Nanobody design against a YCII-related domain-containing protein

The site posed a problem of mixed chemistry: a binder had to cover leucines and alanines on the target's helices while accommodating the charged side chains and exposed backbone around them. The target was a YCII-related domain-containing protein from Alcanivoracaceae, possibly a single domain of it.

Target sequence: MKYLCLVYIDEQRLAALPRQALDRLAADSAAYDSALQQRHCVLDARCLRSAQLATTVRPGHPDANVPLITDGPYADTSEQLSGYMLIEAGDLDQAIRIAAQIPAGALGCVEIRPLGP

Starting nanobody (VHH), 124 residues: QVQLQESGGGLVQTGGSLRLSCKASGRTSSVIITAWSRQAPGKQREFVASIITKTRRTYYSGSVKGRFTVSRDNAKETVYLQMNDLKPEDSAVYYCAAIAETPSYTLFGYRQYWGRGTQVTVSS

The two are predicted to dock like this:
């Protein structure tokens, strides 16, 4: 069964991170990526550019029947989507165990979404 | 790589003001957050304030909120820390840090760069 893991990072926590903690997260992330690749359970994974570079499009602007285009992410929150991991897992419990060990998730959360048929 | 240079530190009386500057050079387009931290003798380095490069959203520690203001001048690649109503407990070396995006195939693609610091001393 396929699950999409959406990794969110809190920008204030990232900003306040001490040097040693940031370096450790980078190292742990590289180690975990290698471990997951050896298990062949990761179908795709990408780190996204900063949400500050996002563009939000809303089709069907009421005034001129033109899409509304705004700078920034859809949600104006401190936790911003920063990456994703598409995984193959036997069940949600296995998906949770994989997601809980994503080191970057300690700076925010990981949202697990089962893929549609 | 990003290089950071702090300036504007010095000696000031209690209740006074100082403005610190953090000028970034090098691959500055990758910087997404600039933060100020401080370290007093014998203390751990603590977070002071930060500014998000594009949104300009700011965050402050509780000990400085309402007294300090962080801002950014995009044309000069410079982040400022305006420090008002200074107290003796604000005496420290103030450090600027930049969090920059770095190429990565992992889910954590950030690096941190630090300046050398600037001394702020608040006299009674």
């Amino acid at each position: 069964m396929k699950y999409l893991c959406l990794v969110y990072i809190d920008e204030q926590r990232l900003a306040a991170l001490p040097r040693q903690a940031l370096d450790r997260l980078a190292a742990d992330s590289a180690a975990y990526d290698s471990a997951l690749q050896q298990r062949h359970c990761v179908l795709d994974a990408r780190c996204l550019r900063s949400a500050q570079l996002a563009t939000t499009v809303r089709p069907g602007h009421p005034d001129a029947n033109v899409p509304l285009i705004t700078d920034g992410p859809y949600a104006d929150t401190s936790e911003q989507l920063s990456g994703y991991m598409l995984i193959e897992a036997g069940d949600l419990d296995q998906a949770i165990r994989i997601a809980a060990q994503i080191p970057a998730g300690a700076l925010g959360c990981v949202e697990i979404r089962p893929l549609g048929p | 790589q990003v290089q950071l240079q702090e300036s504007g530190g010095g000696l000031v009386q209690t209740g006074g003001s100082l403005r610190l500057s953090c000028k970034a050079s090098g691959r500055t387009s990758s910087v997404i957050i600039t933060a100020w931290s401080r370290q007093a003798p014998g203390k751990q380095r603590e977070f002071v304030a930060s500014i998000i490069t594009k949104t300009r959203r700011t965050y402050y520690s509780g000990s400085v909120k309402g007294r300090f203001t962080v801002s950014r001048d995009n044309a000069k690649e410079t982040v400022y820390l305006q420090m008002n109503d200074l107290k003796p407990e604000d005496s420290a070396v103030y450090y600027c840090a930049a969090i920059a995006e770095t190429p990565s195939y992992t889910l954590f693609g950030y690096r941190q760069y630090w300046g050398r610091g600037t001394q702020v001393t608040v006299s009674s």

Numbering runs sequentially along each chain and follows no antibody scheme. All structures and outcomes were computed predictions about the interface, and none was measured. Each variant was compared with its parent, the best design up to that point.

The binder with I32->P + I33->T was predicted to bind far less avidly than the starting design. In CDR1, I32 had made a backbone hydrogen bond to target Q52, and I33 had rested against target L14 and A15. The variant could not be placed reliably. Proline may have distorted the backbone, and threonine offered less nonpolar surface.

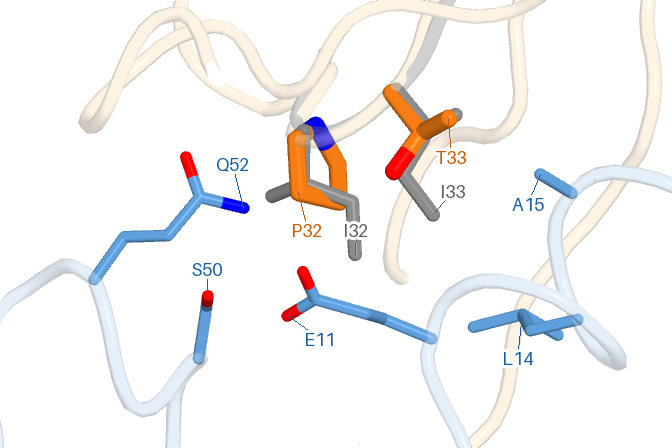
I32->P + I33->T, overlaid on the parent's pose near target L14, A15 and Q52, with old side chains gray, new ones orange and target residues blue. Throughout, dashed lines are the polar contacts of just the one model drawn; the text follows the consensus of the predictions, so the two can differ.

I32->V + G109->L seemed to hurt predicted binding badly. Valine shortened the residue bonded to target Q52, while leucine replaced a CDR3 glycine that had grazed target C47. No dependable pose emerged, so crowding by the leucine was only a possibility.

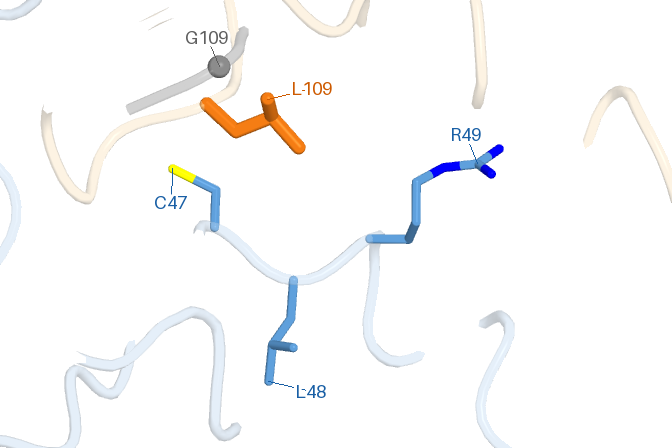
G109->L beside target C47, L48 and R49.

The computed verdict on T55->N + Y110->R was greatly reduced binding. Binder position 55 lost its faint contact with target Q52. R110 kept the tyrosine's contact with target L14 and formed a salt bridge to target E11, while binder R57 lost its own bridge to E11. A charged group may have been a poor substitute for an aromatic ring beside leucine.

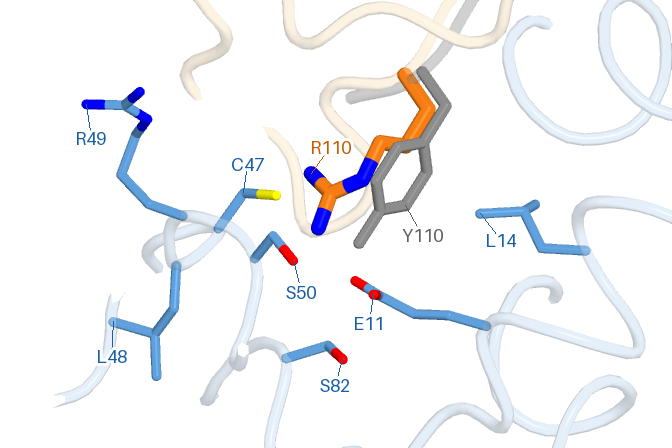
Y110->R among target E11, L14, S50 and S82.

As for S50->R + Q112->E, the binder ended up with far worse modelled binding and no trustworthy pose. Binder S50 had only brushed target A15, where arginine may not have fitted. Q112 had hydrogen-bonded to the backbone of target L17 and R19, and glutamate lacks the amide's donor group.

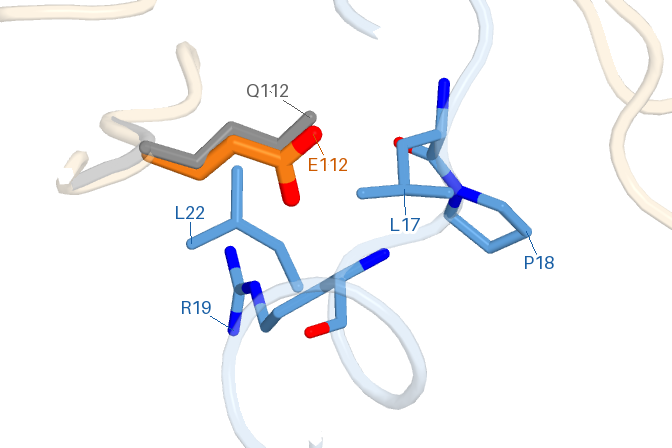
Q112->E, overlaid on the parent's pose, near target L17, R19 and L22.

With I52->G + Q112->S, the binder was expected to bind more avidly than the parent. G52 gave up packing against target E11 and Q52, and S112 gave up the hydrogen bonds to target L17 and R19. Elsewhere, binder T55 gained a backbone hydrogen bond to target Q52, and binder I32 and A35 met target S50 and A15, respectively. Smaller side chains may have let the surfaces settle together differently. This variant became the parent.

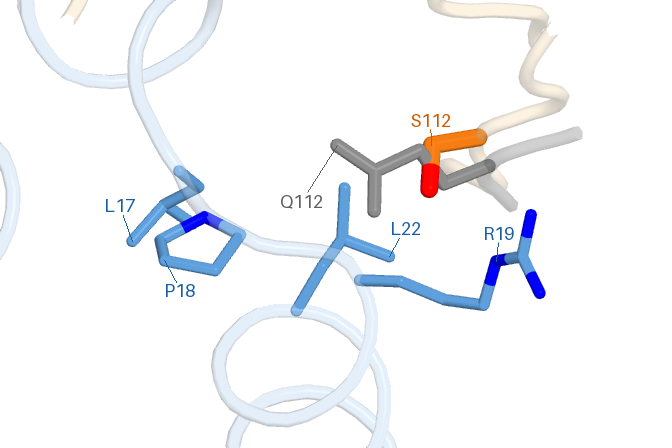
Q112->S beside target L17, R19 and L22.

K54->E + G109->W appeared to weaken binding in the prediction. In CDR2, K54 had held target Q52 through packing and a backbone hydrogen bond, whereas E54 touched only target L53. W109 added contact with target C47 and R49. Either the lost hold on Q52 or the tryptophan's bulk could have outweighed that gain.

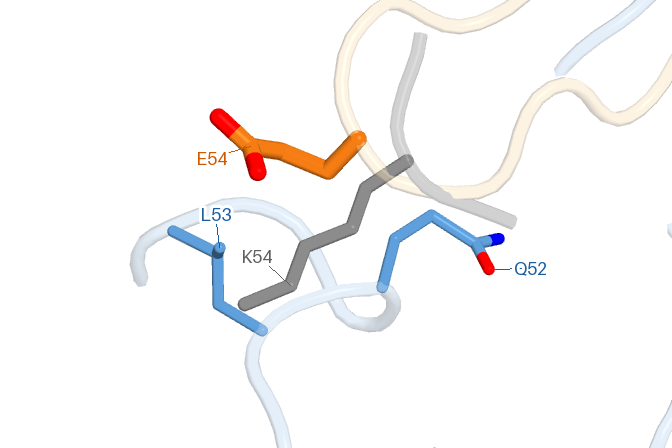
K54->E beside target Q52 and L53.

For Y59->D + I99->L, the predicted verdict was reduced binding. Y59 had hydrogen-bonded to target E11 and lain against target E11, Q12 and S78, of which aspartate kept only Q12. L99 retained target L14 and added A15. Replacing a broad ring with a negative charge near a glutamate was a plausible cost.

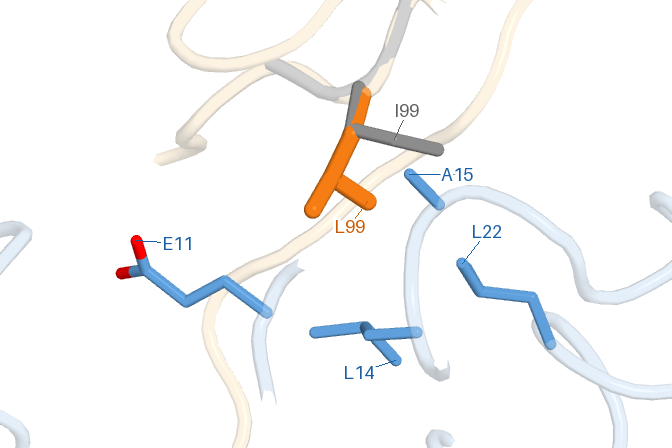
I99->L near target L14, A15 and L22.

Y110->M + R111->D left the binder with much poorer computed binding. Y110 had leaned on target L14, and R111 had scarcely reached target L22. With no reliable pose, loss of the ring could not be separated from reversal of the neighbouring charge.

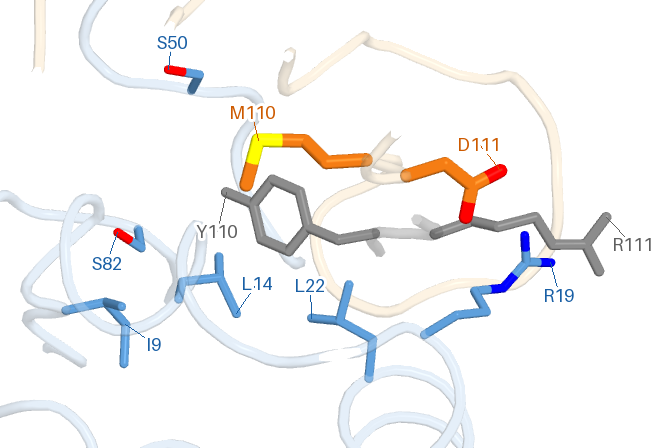
Y110->M + R111->D near target I9, L14, R19 and L22.

The binder carrying A35->R + R57->Q + Y110->K was predicted to hold the target far less avidly than the parent. Charges replaced the side chains against target A15 and L14, and glutamine could not reproduce R57's salt bridges to target E11 and D76. Any of these might have contributed, and the variant's placement was uncertain.

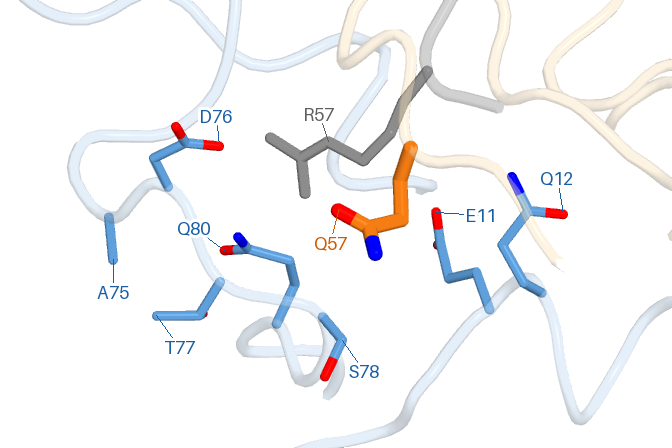
R57->Q near target E11, D76 and T77.

R57->S + F108->W + Y110->D seemed to damage modelled binding severely, again without a credible pose. F108 had occupied a hydrophobic pocket formed by target I9, L14, L22, L25, A26, A104 and L107, which tryptophan may have overfilled. The variant also removed the salt-bridging arginine and put an acid where tyrosine had met target L14.

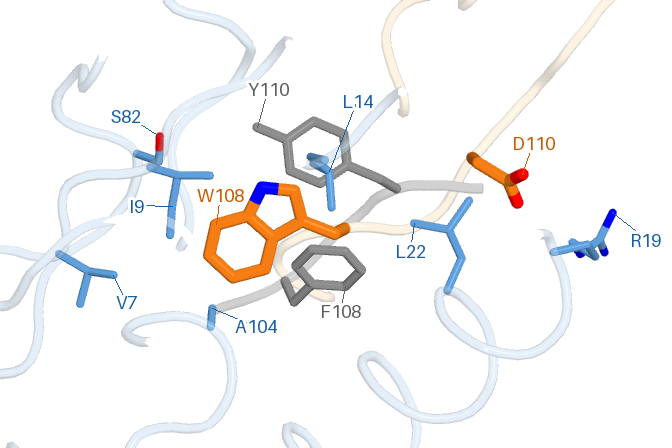
F108->W + Y110->D among target I9, L14, L22 and A104.

The verdict on A35->F + Y59->L was a large fall in predicted binding. F35 still contacted target A15, but L59 lost the hydrogen bond to target E11 and only skimmed Q12. Binder I33 left target A15, and binder F108 left target I9, suggesting that the larger residue at 35 may have nudged the interface.

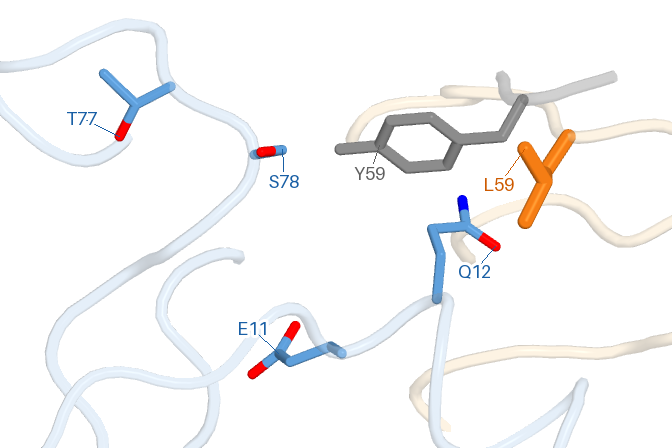
Y59->L near target E11, Q12 and S78.

As for I99->V + R111->K + S112->M, the binder came out binding worse in the model. V99 kept target L14 and added A15, K111 stayed at the fringe of target L22, and M112 packed against target A15 and L22 where serine had made little contact. Binder R57 and Y59 lost their polar bonds to target E11. Restoring bulk at 112 may have disturbed the fit.

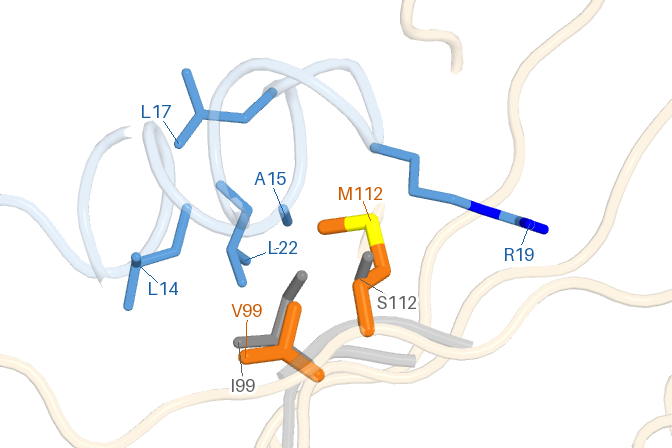
I99->V + S112->M near target L14, A15 and L22.

The binder with I32->W + R111->H was expected to bind much less avidly than the parent. W32 kept the contact with target S50 and the backbone bond to Q52, and added packing against target E11, L14 and Q52. H111, like arginine, hardly met target L22. These contacts did not explain the loss.

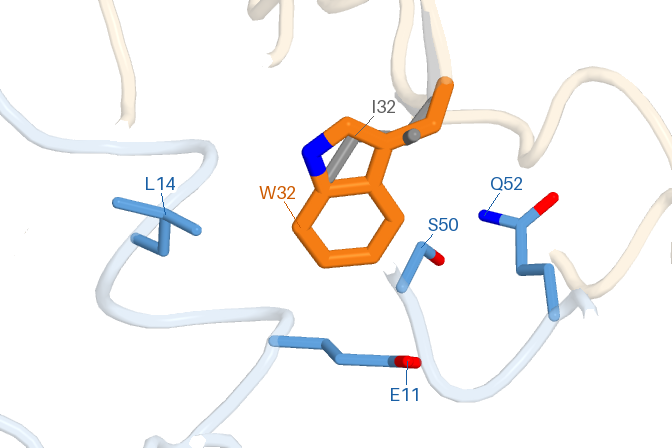
I32->W among target E11, L14, S50 and Q52.

I32->T + L107->F looked very harmful to predicted binding. I32 had lain against target S50, and binder L107 against the strand residues R46 and M85 of the target. No pose was secure, so added polarity at 32 and a poorly fitting ring at 107 both remained possible causes.

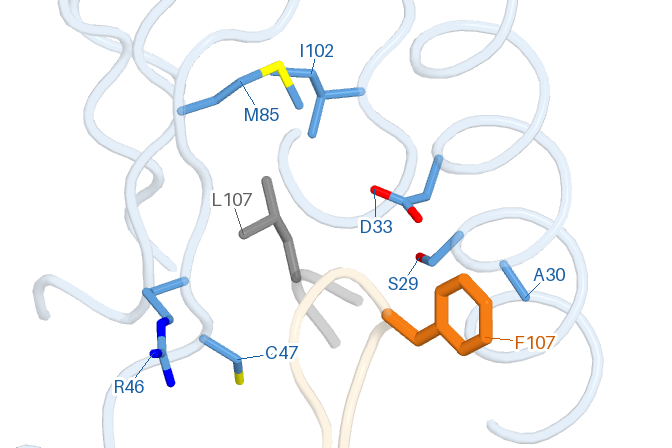
Binder L107->F, overlaid on the parent's pose, near target D33, R46 and M85.

The computed verdict on I33->V + F108->M + R111->L was sharply reduced binding. The mutations trimmed the residue against target A15, replaced the ring in the hydrophobic pocket and removed a charge near target L22. Flexible methionine may have filled the pocket less well, though no reliable structure was available to show it.

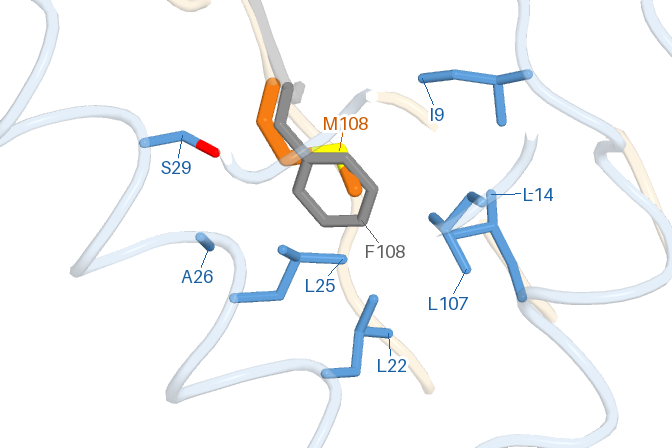
F108->M among target L14, L22, L25, A26 and L107.

With T106->S + G109->P, the binder ended up with better predicted binding. S106 kept target S29 but released A30, and P109 packed against target C47, which glycine had only grazed. Compact proline may have steadied CDR3 without the bulk of leucine or tryptophan. Binder I33 gained target E11 and L14, and binder I99 gained target A15. The polar bonds from binder R57 and Y59 to target E11 disappeared here too, so their loss alone probably did not explain earlier setbacks. Both mutations were carried forward.

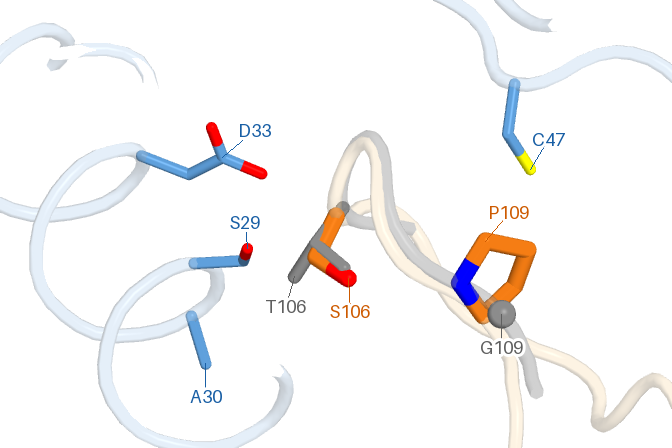
T106->S + G109->P near target S29, A30 and C47.

The binder with K54->Y + R56->L + T102->I was predicted to bind more avidly than its parent. Y54 preserved lysine's backbone bond to target Q52 and its packing against Q52 and L53, and added a hydrogen bond to target R49. Binder T55 gained a hydrogen bond to target Q52, and binder Y110 reached target I9. Positions 56 and 102 made no lasting target contact before or after. A neutral ring plausibly suited the nearby target arginine better than lysine had, although no variant isolated that change. All three mutations were kept.

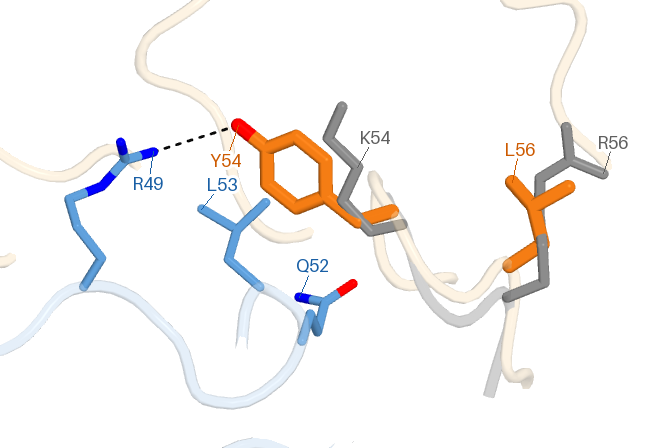
K54->Y + R56->L with target R49, Q52 and L53.

That variant was the best overall, with far better predicted binding than the start and a confidently modelled interface. It carried I52->G + K54->Y + R56->L + T102->I + T106->S + G109->P + Q112->S.

Final sequence: QVQLQESGGGLVQTGGSLRLSCKASGRTSSVIITAWSRQAPGKQREFVASIGTYTLRTYYSGSVKGRFTVSRDNAKETVYLQMNDLKPEDSAVYYCAAIAEIPSYSLFPYRSYWGRGTQVTVSS

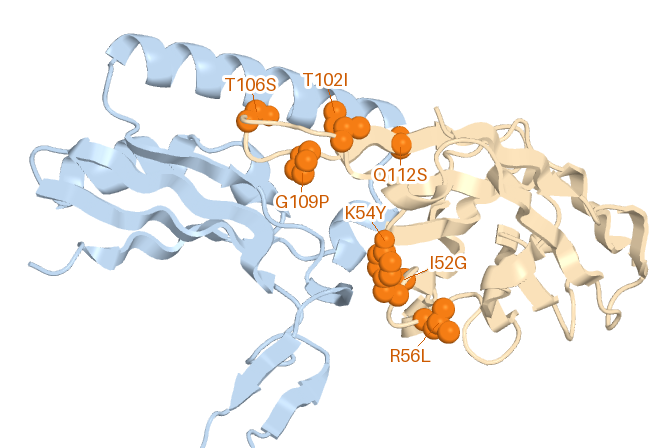
The final complex, with the target pale blue, the binder pale orange and side chains that differ from the start shown as orange spheres.

The predictions favored a hydrophobic CDR3 core: phenylalanine at 108 in the leucine-rich pocket, tyrosine at 110 against target I9 and L14, leucine at 107 against target Y84 and M85, and proline at 109 against target C47. Beside it they favored a polar network, with binder I32, T53, Y54 and T55 making backbone hydrogen bonds to target Q52, binder Y54 and E101 engaging target R49, and binder R57 pairing with target D76. The best design kept isoleucine at 32, 33 and 99, tyrosine at 59 and arginine at 111, and had small side chains at 35, 52, 106 and 112.

The predictions disfavored variants that replaced I32, F108 or Y110, put acids at 54, 59 or 110 through 112, or placed large side chains at 35 or 109. Because every variant combined mutations, these preferences were inferences from groups of changes, and extra contact alone was a poor guide to better predicted binding.